# Swapping residues in a nanobody against a DUF3168 protein

The target is a DUF3168 domain-containing protein from Beutenbergiaceae.

Target sequence: MIDLTLVLTAAAGRLAAAGVADYEPDGVYPSGATGVVLKNMPTGPDRVVVLNAYQPGGTPDPNDPVETVMLQLRTRGIAYPPTDVDDLAEAAVAALSGHRAVWPGLYVSRSYRISSAQLGADQNRRQERTDNLHLTLTR

Starting nanobody: QVQLQESGGGLVQAGGSLRLSCAASGNISSFNFLGWYRQAPGKEREFVAAIIGGGQLVYADSVKGRFTISRDNAKNTVYLQMNSLKPEDTAVYYCASGDKNYWGQGTQVTVSS

In silico complex, binder last:
Amino acid sequence: MIDLTLVLTAAAGRLAAAGVADYEPDGVYPSGATGVVLKNMPTGPDRVVVLNAYQPGGTPDPNDPVETVMLQLRTRGIAYPPTDVDDLAEAAVAALSGHRAVWPGLYVSRSYRISSAQLGADQNRRQERTDNLHLTLTR
Amino acid sequence: QVQLQESGGGLVQAGGSLRLSCAASGNISSFNFLGWYRQAPGKEREFVAAIIGGGQLVYADSVKGRFTISRDNAKNTVYLQMNSLKPEDTAVYYCASGDKNYWGQGTQVTVSS
């Protein structure tokens, strides 16, 4: 079974390598940064991609090394323009989508978006959305 | 070992409805992922719908508004209500659980035009 923490840190590293967002392992970012955070939506910075991972299960075949993971991006943009969230989310999805990609510490044989949803604004008028990706990994 | 058994498939005309059930041999109330995938002949298995985390519902864009996933924790059962069925929905439907790496044998859904 794949280590979901490894999936999260690899995805964060991929976003940083692609120039989509900064990744600091302690989750602390200056005002005005675009940051990646694991698991929980932070108070700041305004622009952030929050990563979560879920394992939907697979075939219990010990000779099949293939693992399936759902990676969820919860993206928040600056308050204005309200479409900033969409620009950030689409850049992040593009960086994480594809075939035979090498993320930091992880080989991803296939990844693609399976769904997205607009979540509306928070109390500071920062729009949020989710995008869910299907990942196929080989161990 | 948790086992999953799908049921409720069948032959239905386009525009019709079916309800799929997935009975689990173990307690599903704490599962972080409960969902459905499908596979048509000659195609890769694709995501349909899931309940993730604390109850968030996720649907593939191709089924949004037509399919509804739900669960009954007391019966250890996950349901997929499929409405407004199209021939493109024809596939074997598989239940999936995040706590064990098992797929059931699936249940065939055939939608005739």

All the structures and binding effects described here are computed predictions, and none has been measured.

## Design 1: N32->D and K100->R

In the starting nanobody, our first reference, N32 in CDR1 rests against target Y54, while K100 in CDR3 has no lasting contact. All told, the variant is predicted to bind about as well as the reference, so neither swap is kept.

D32 stays against Y54, binder F33 joins it there, and R100 reaches target M1. The extra contacts bring no evident benefit.

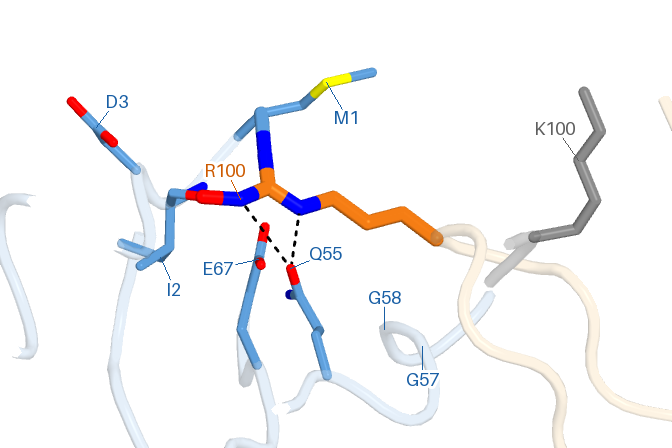
K100->R near target M1, Q55 and E67, with the old side chain in gray, the new one in orange and target residues in blue. Dashes in these pictures mark polar contacts in a single prediction; a bond that most other predictions lack is treated as absent in the text.

## Design 2: G98->L

G98 in CDR3 only grazes target Q55 and P56. With leucine there, predicted affinity sinks far below the reference, and glycine stays.

The variant has no reliable placement on the target. A branched, purely hydrophobic side chain may fit poorly beside the polar groups around Q55, where it cannot offer a hydrogen bond.

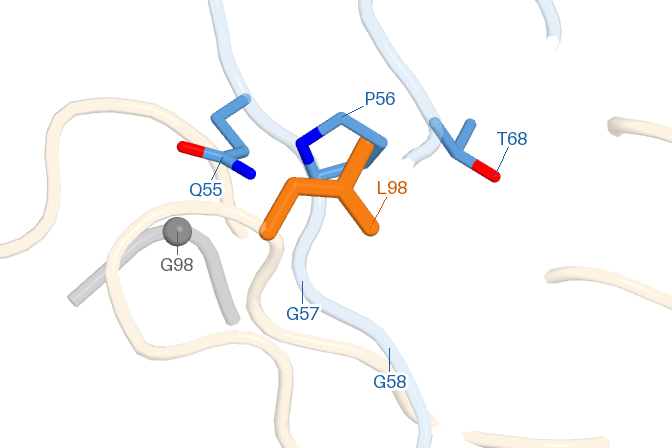
G98->L, overlaid on the reference pose near target Q55, P56 and G57.

## Design 3: F33->Y

This swap adds a hydroxyl to a CDR1 ring that lies against target P56 and M70. In the predictions, the variant behaves as a weaker binder and is set aside.

Y33 touches the same residues, so the contacts do not explain the loss. Perhaps the hydroxyl is costly to bury among these nonpolar neighbors.

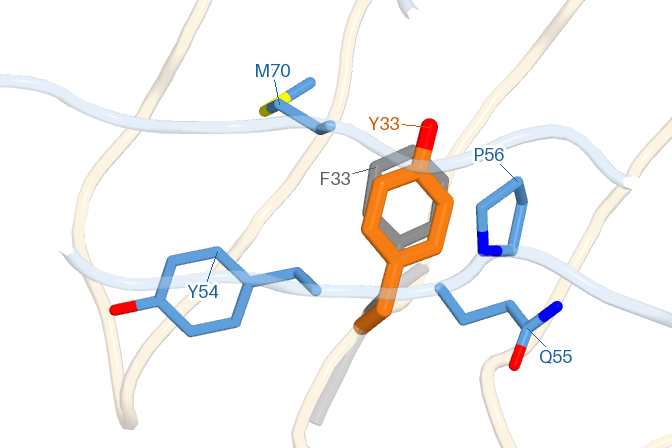
F33->Y beside target Y54, P56 and M70.

## Design 4: Y59->V and Y102->K

Y59 in CDR2 brushes target I114 and S115, and Y102 in CDR3 brushes target G58. The binder with both swaps is predicted to outbind the reference and takes its place.

V59 only grazes S115, and K102 has no stable partner. The gains appear elsewhere: binder F33 meets target Y54, binder D61 settles against S115, and binder G98 forms a backbone hydrogen bond with target Q55. Replacing the tyrosines may let the nanobody seat more closely, though neither swap can claim the credit alone.

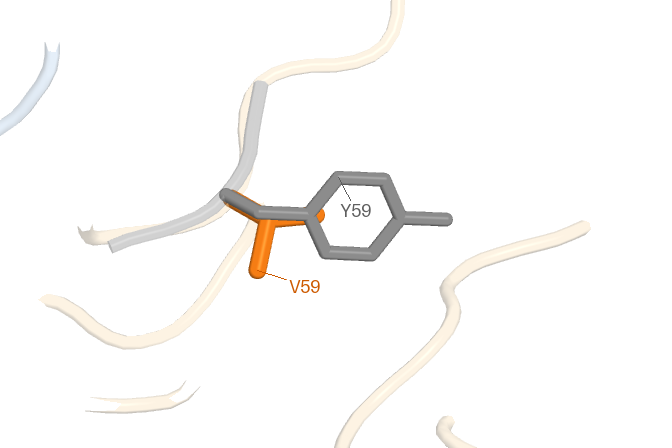
Y59->V, with no target residue near enough to be drawn.

## Design 5: I52->F and G98->Q

I52 in CDR2 sits against target Y54 and M70, while the backbone of binder G98 now hydrogen-bonds to that of target Q55 and P56. All told, this variant is predicted to bind far more weakly, and it is dropped.

No convincing complex emerges. Phenylalanine may crowd the space that isoleucine fills, or glutamine may disturb the CDR3 backbone. This design cannot separate the two.

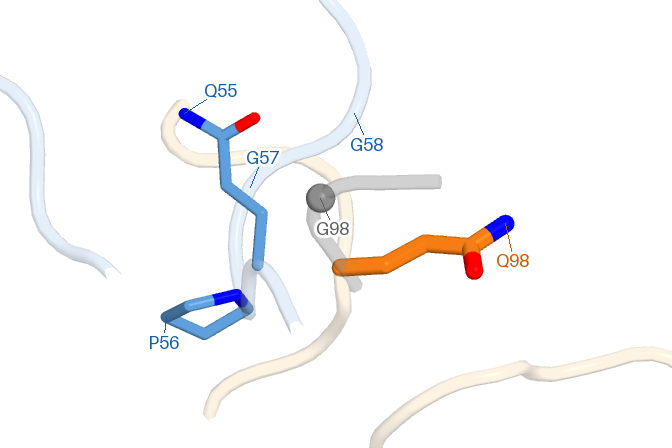
G98->Q next to target Q55, P56, G57 and G58.

## Design 6: Q56->T and N101->D

Binder Q56, in CDR2, hydrogen-bonds to target Q72, whereas N101 in CDR3 makes no consistent contact. The variant's computed affinity falls far below the reference, which stays as it is.

There is no trustworthy pose to inspect. Threonine is plausibly too short to reach Q72, although the new negative charge in CDR3 could also contribute.

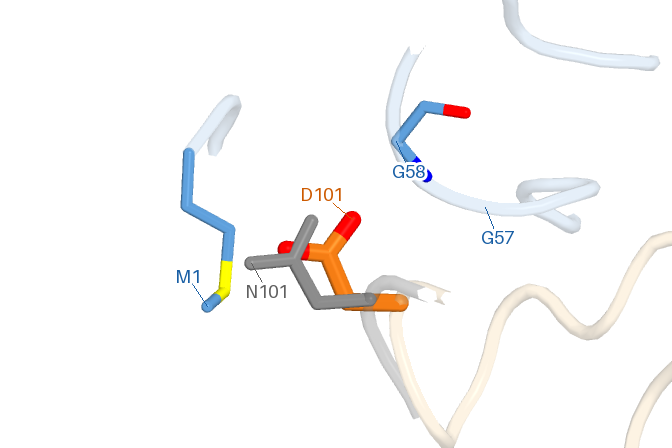
N101->D near target M1, G57 and G58.

## Design 7: N32->D and K102->D

Binder N32 leans on target Y54, and binder K102 has no regular partner. With aspartate at both positions, the variant behaves as an improved binder in the predictions and becomes the reference.

D32 keeps the Y54 contact, and D102 remains unengaged. Nearby, binder A96 and W103 close in on target P56, and binder S97 forms a backbone hydrogen bond with it, while binder G98 and D99 lose theirs to target Q55. N32->D was part of a neutral pair in design 1, which hints that the charge reversal at 102 matters, but neither swap is tested alone.

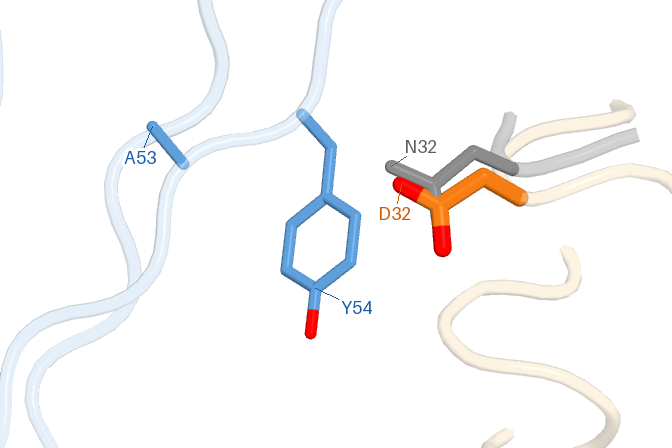
N32->D beside target A53 and Y54.

## Design 8: V59->D and G98->S

Binder V59 skims target S115, and binder G98 lightly touches target M1 and the stretch from Q55 to G57. The binder with these swaps is expected to underperform the reference, so both are discarded.

Both new residues make only glancing contact. Binder D102 gains a hydrogen bond to target T59, but binder D61 comes away from S115. Valine may help position D61 in a way that aspartate cannot, though the serine could share the blame.

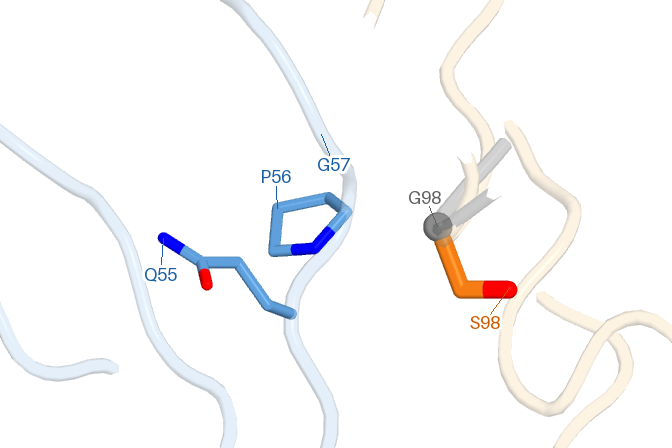
G98->S alongside target Q55, P56 and G57.

## Design 9: V59->A

Here the only change trims binder V59, at the fringe of target S115, to alanine. All told, the variant is predicted to bind much more weakly, and valine stays.

A59 grazes target I114 and S115, and binder D61 again loses its hold on S115. This suggests that position 59 acts indirectly, with valine's compact, branched shape supporting the neighboring stretch of the nanobody.

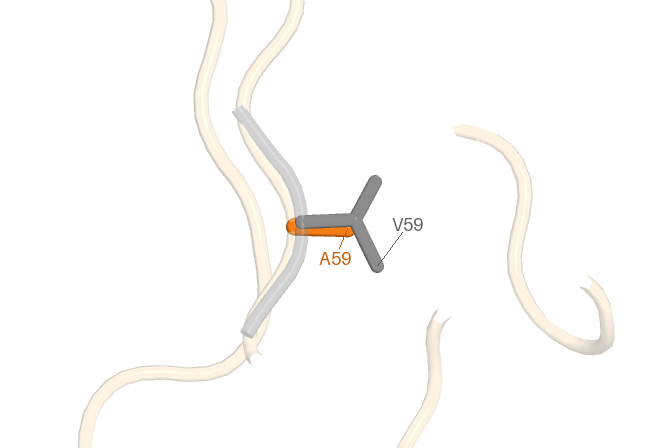
V59->A, with no target residue within drawing range.

## Design 10: I52->L and V58->G

Both swaps fall in CDR2, where I52 contacts target Y54 and M70, and V58 contacts target N132. Predicted affinity drops far below the reference, and neither swap is carried forward.

The binding geometry is left uncertain. Glycine removes the side chain that met N132 and may loosen the backbone, while leucine branches differently from isoleucine. Either could spoil a close fit against the target's strands.

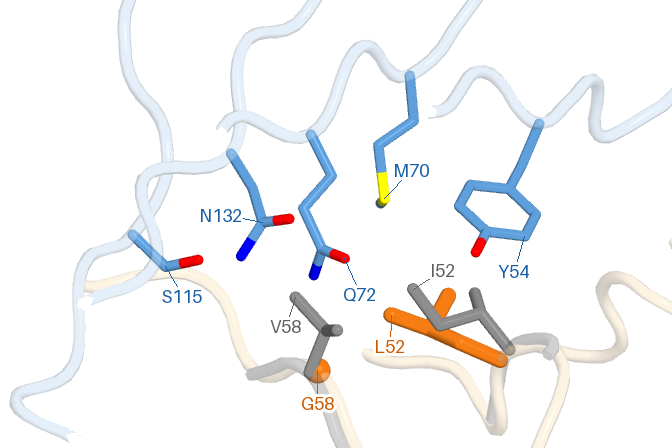
I52->L and V58->G, overlaid on the reference pose near target Y54, M70 and N132.

## Design 11: V58->H

Binder V58, which rests on target N132, becomes a larger, more polar histidine. In the predictions, this variant behaves as a severely compromised binder, so the reference stands.

It finds no dependable pose. Together with design 10, this suggests that the site suits a small, branched hydrophobic side chain.

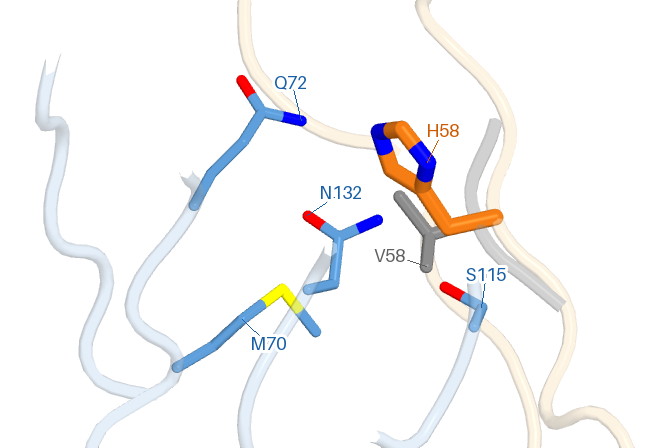
V58->H, superimposed on the reference pose among target M70, Q72, S115 and N132.

## Design 12: F33->L and Q56->P

In the reference, binder F33 lies against target P56, and binder Q56 hydrogen-bonds to target Q72. The binder with both swaps is predicted to fall far short of the reference and is not kept.

Its contacts cannot be read with confidence. Leucine lacks the flat aromatic face that suits the target's proline ring. Proline at binder position 56 removes glutamine's amide and constrains the backbone. Either change could account for the loss.

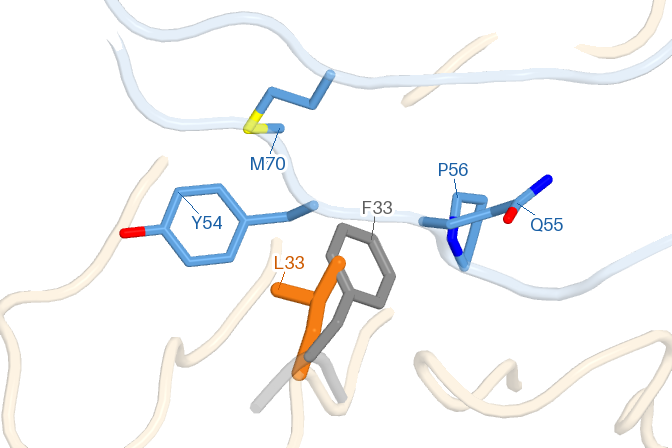
F33->L, overlaid on the reference pose near target Y54, P56 and M70.

## Design 13: F33->V and Q56->Y

The same binder positions, partners of target P56 and Q72, now receive valine and tyrosine. All told, modelled binding is far weaker, and the reference is unchanged.

The nanobody docks differently, with V33 against target V66 and Y56 lacking a stable partner. The phenylalanine, the glutamine or both probably help to hold the original orientation.

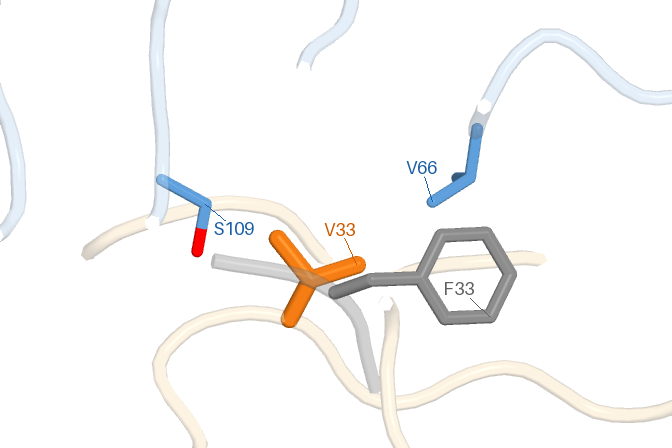
F33->V near target V66 and S109, with the reference binder overlaid on the new pose.

## Design 14: F33->R and S97->M

Both binder residues engage target P56, F33 through its ring and S97, in CDR3, through a backbone hydrogen bond. The variant's expected affinity sinks far below the reference, so both swaps are dropped.

No well-defined complex is predicted. Arginine would bring a charge to a largely nonpolar patch, and methionine might push the paired backbones apart, but their effects are not separated here.

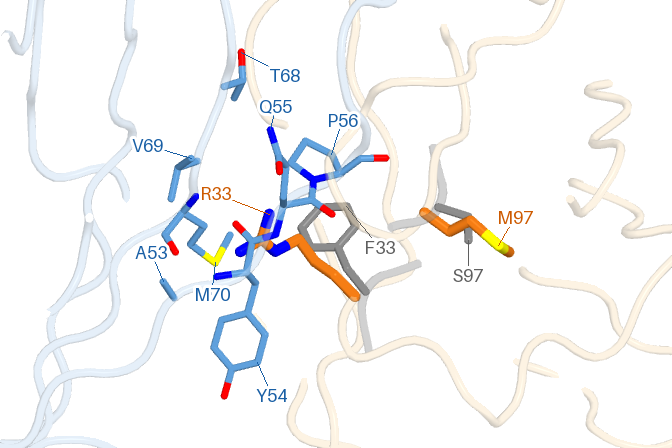
F33->R and S97->M, superimposed on the reference pose near target Y54, P56, T68 and M70.

## Design 15: G98->H

Binder G98, in faint contact with target M1, Q55, P56 and G57, becomes histidine. The variant behaves as an improved binder in the predictions and is the new reference.

H98 nestles against M1 and Q55 and hydrogen-bonds to the Q55 backbone. Binder N101 and W103 gain hydrogen bonds to the backbone of target G58 and G57, respectively, and binder D61 reaches target I114. In exchange, target P56 loses its packing with binder A96 and its hydrogen bond with binder S97.

Leucine fared poorly here in an earlier background, so simply filling space is unlikely to be the explanation. Histidine's flat, polar ring may suit the site because it can both pack and hydrogen-bond.

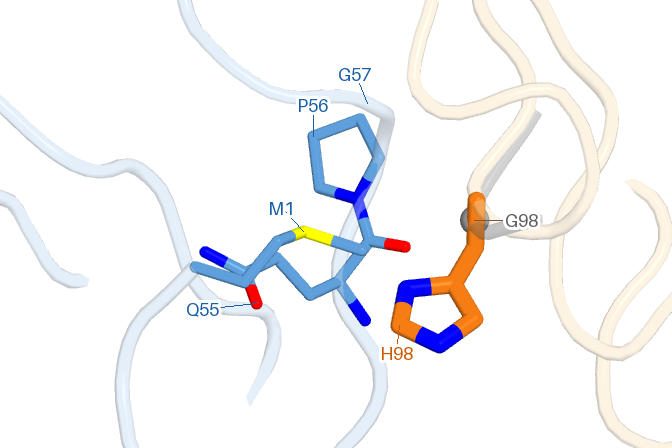
G98->H with target M1, Q55, P56 and G57.

## Design 16: D32->N and I52->V

Binder D32, against target Y54, reverts to asparagine, and binder I52, which spans target Y54 and M70, is shortened by a carbon. The binder with both swaps is predicted to underperform the reference by a wide margin and is set aside.

N32 and V52 both touch Y54, but V52 no longer reaches M70. Binder H98 also loses target M1, and binder N101 its hydrogen bond to target G58. The missing M70 contact is a plausible cause, although the lost charge at 32 may matter too.

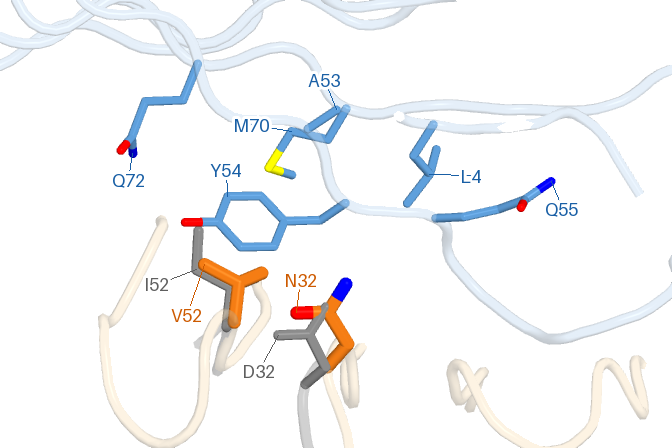
I52->V and D32->N near target Y54, M70 and Q72.

## The resulting nanobody

Design 15 is the best overall and is predicted to bind far better than the start, with a confidently modelled interface. It carries N32->D, Y59->V, G98->H and Y102->D.

Final sequence: QVQLQESGGGLVQAGGSLRLSCAASGNISSFDFLGWYRQAPGKEREFVAAIIGGGQLVVADSVKGRFTISRDNAKNTVYLQMNSLKPEDTAVYYCASHDKNDWGQGTQVTVSS

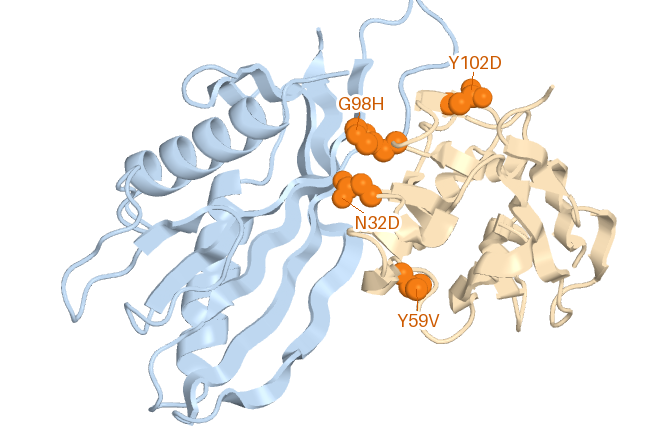
The whole final complex, with the target in pale blue, the binder in pale orange and the side chains that differ from the start as orange spheres.

## What this target wants from a binder

The predictions favor closely fitted nonpolar side chains over target Y54, P56, M70 and N132: phenylalanine at binder position 33, isoleucine at 52 and valine at 58. Beside them, binder Q56 supplies a long polar side chain to reach target Q72. The framework contributes too, though it was never varied: binder Y37 meets target P56 and T68, binder F47 covers target M70 and I114, and binder E44 forms a salt bridge with target R110.

Along the target loop from Q55 to G58, the predictions favor hydrogen bonds to the backbone, supplied by binder S97, H98, N101 and W103. They also favor valine at binder position 59, apparently as support for D61, and the pair of aspartates at 32 and 102.

They argue against leucine at binder position 98, histidine at 58, alanine at 59 and even an added hydroxyl at 33. Every design that changes binder F33, I52, Q56 or V58 is predicted to bind more weakly, although I52 and Q56 are only ever changed alongside another residue.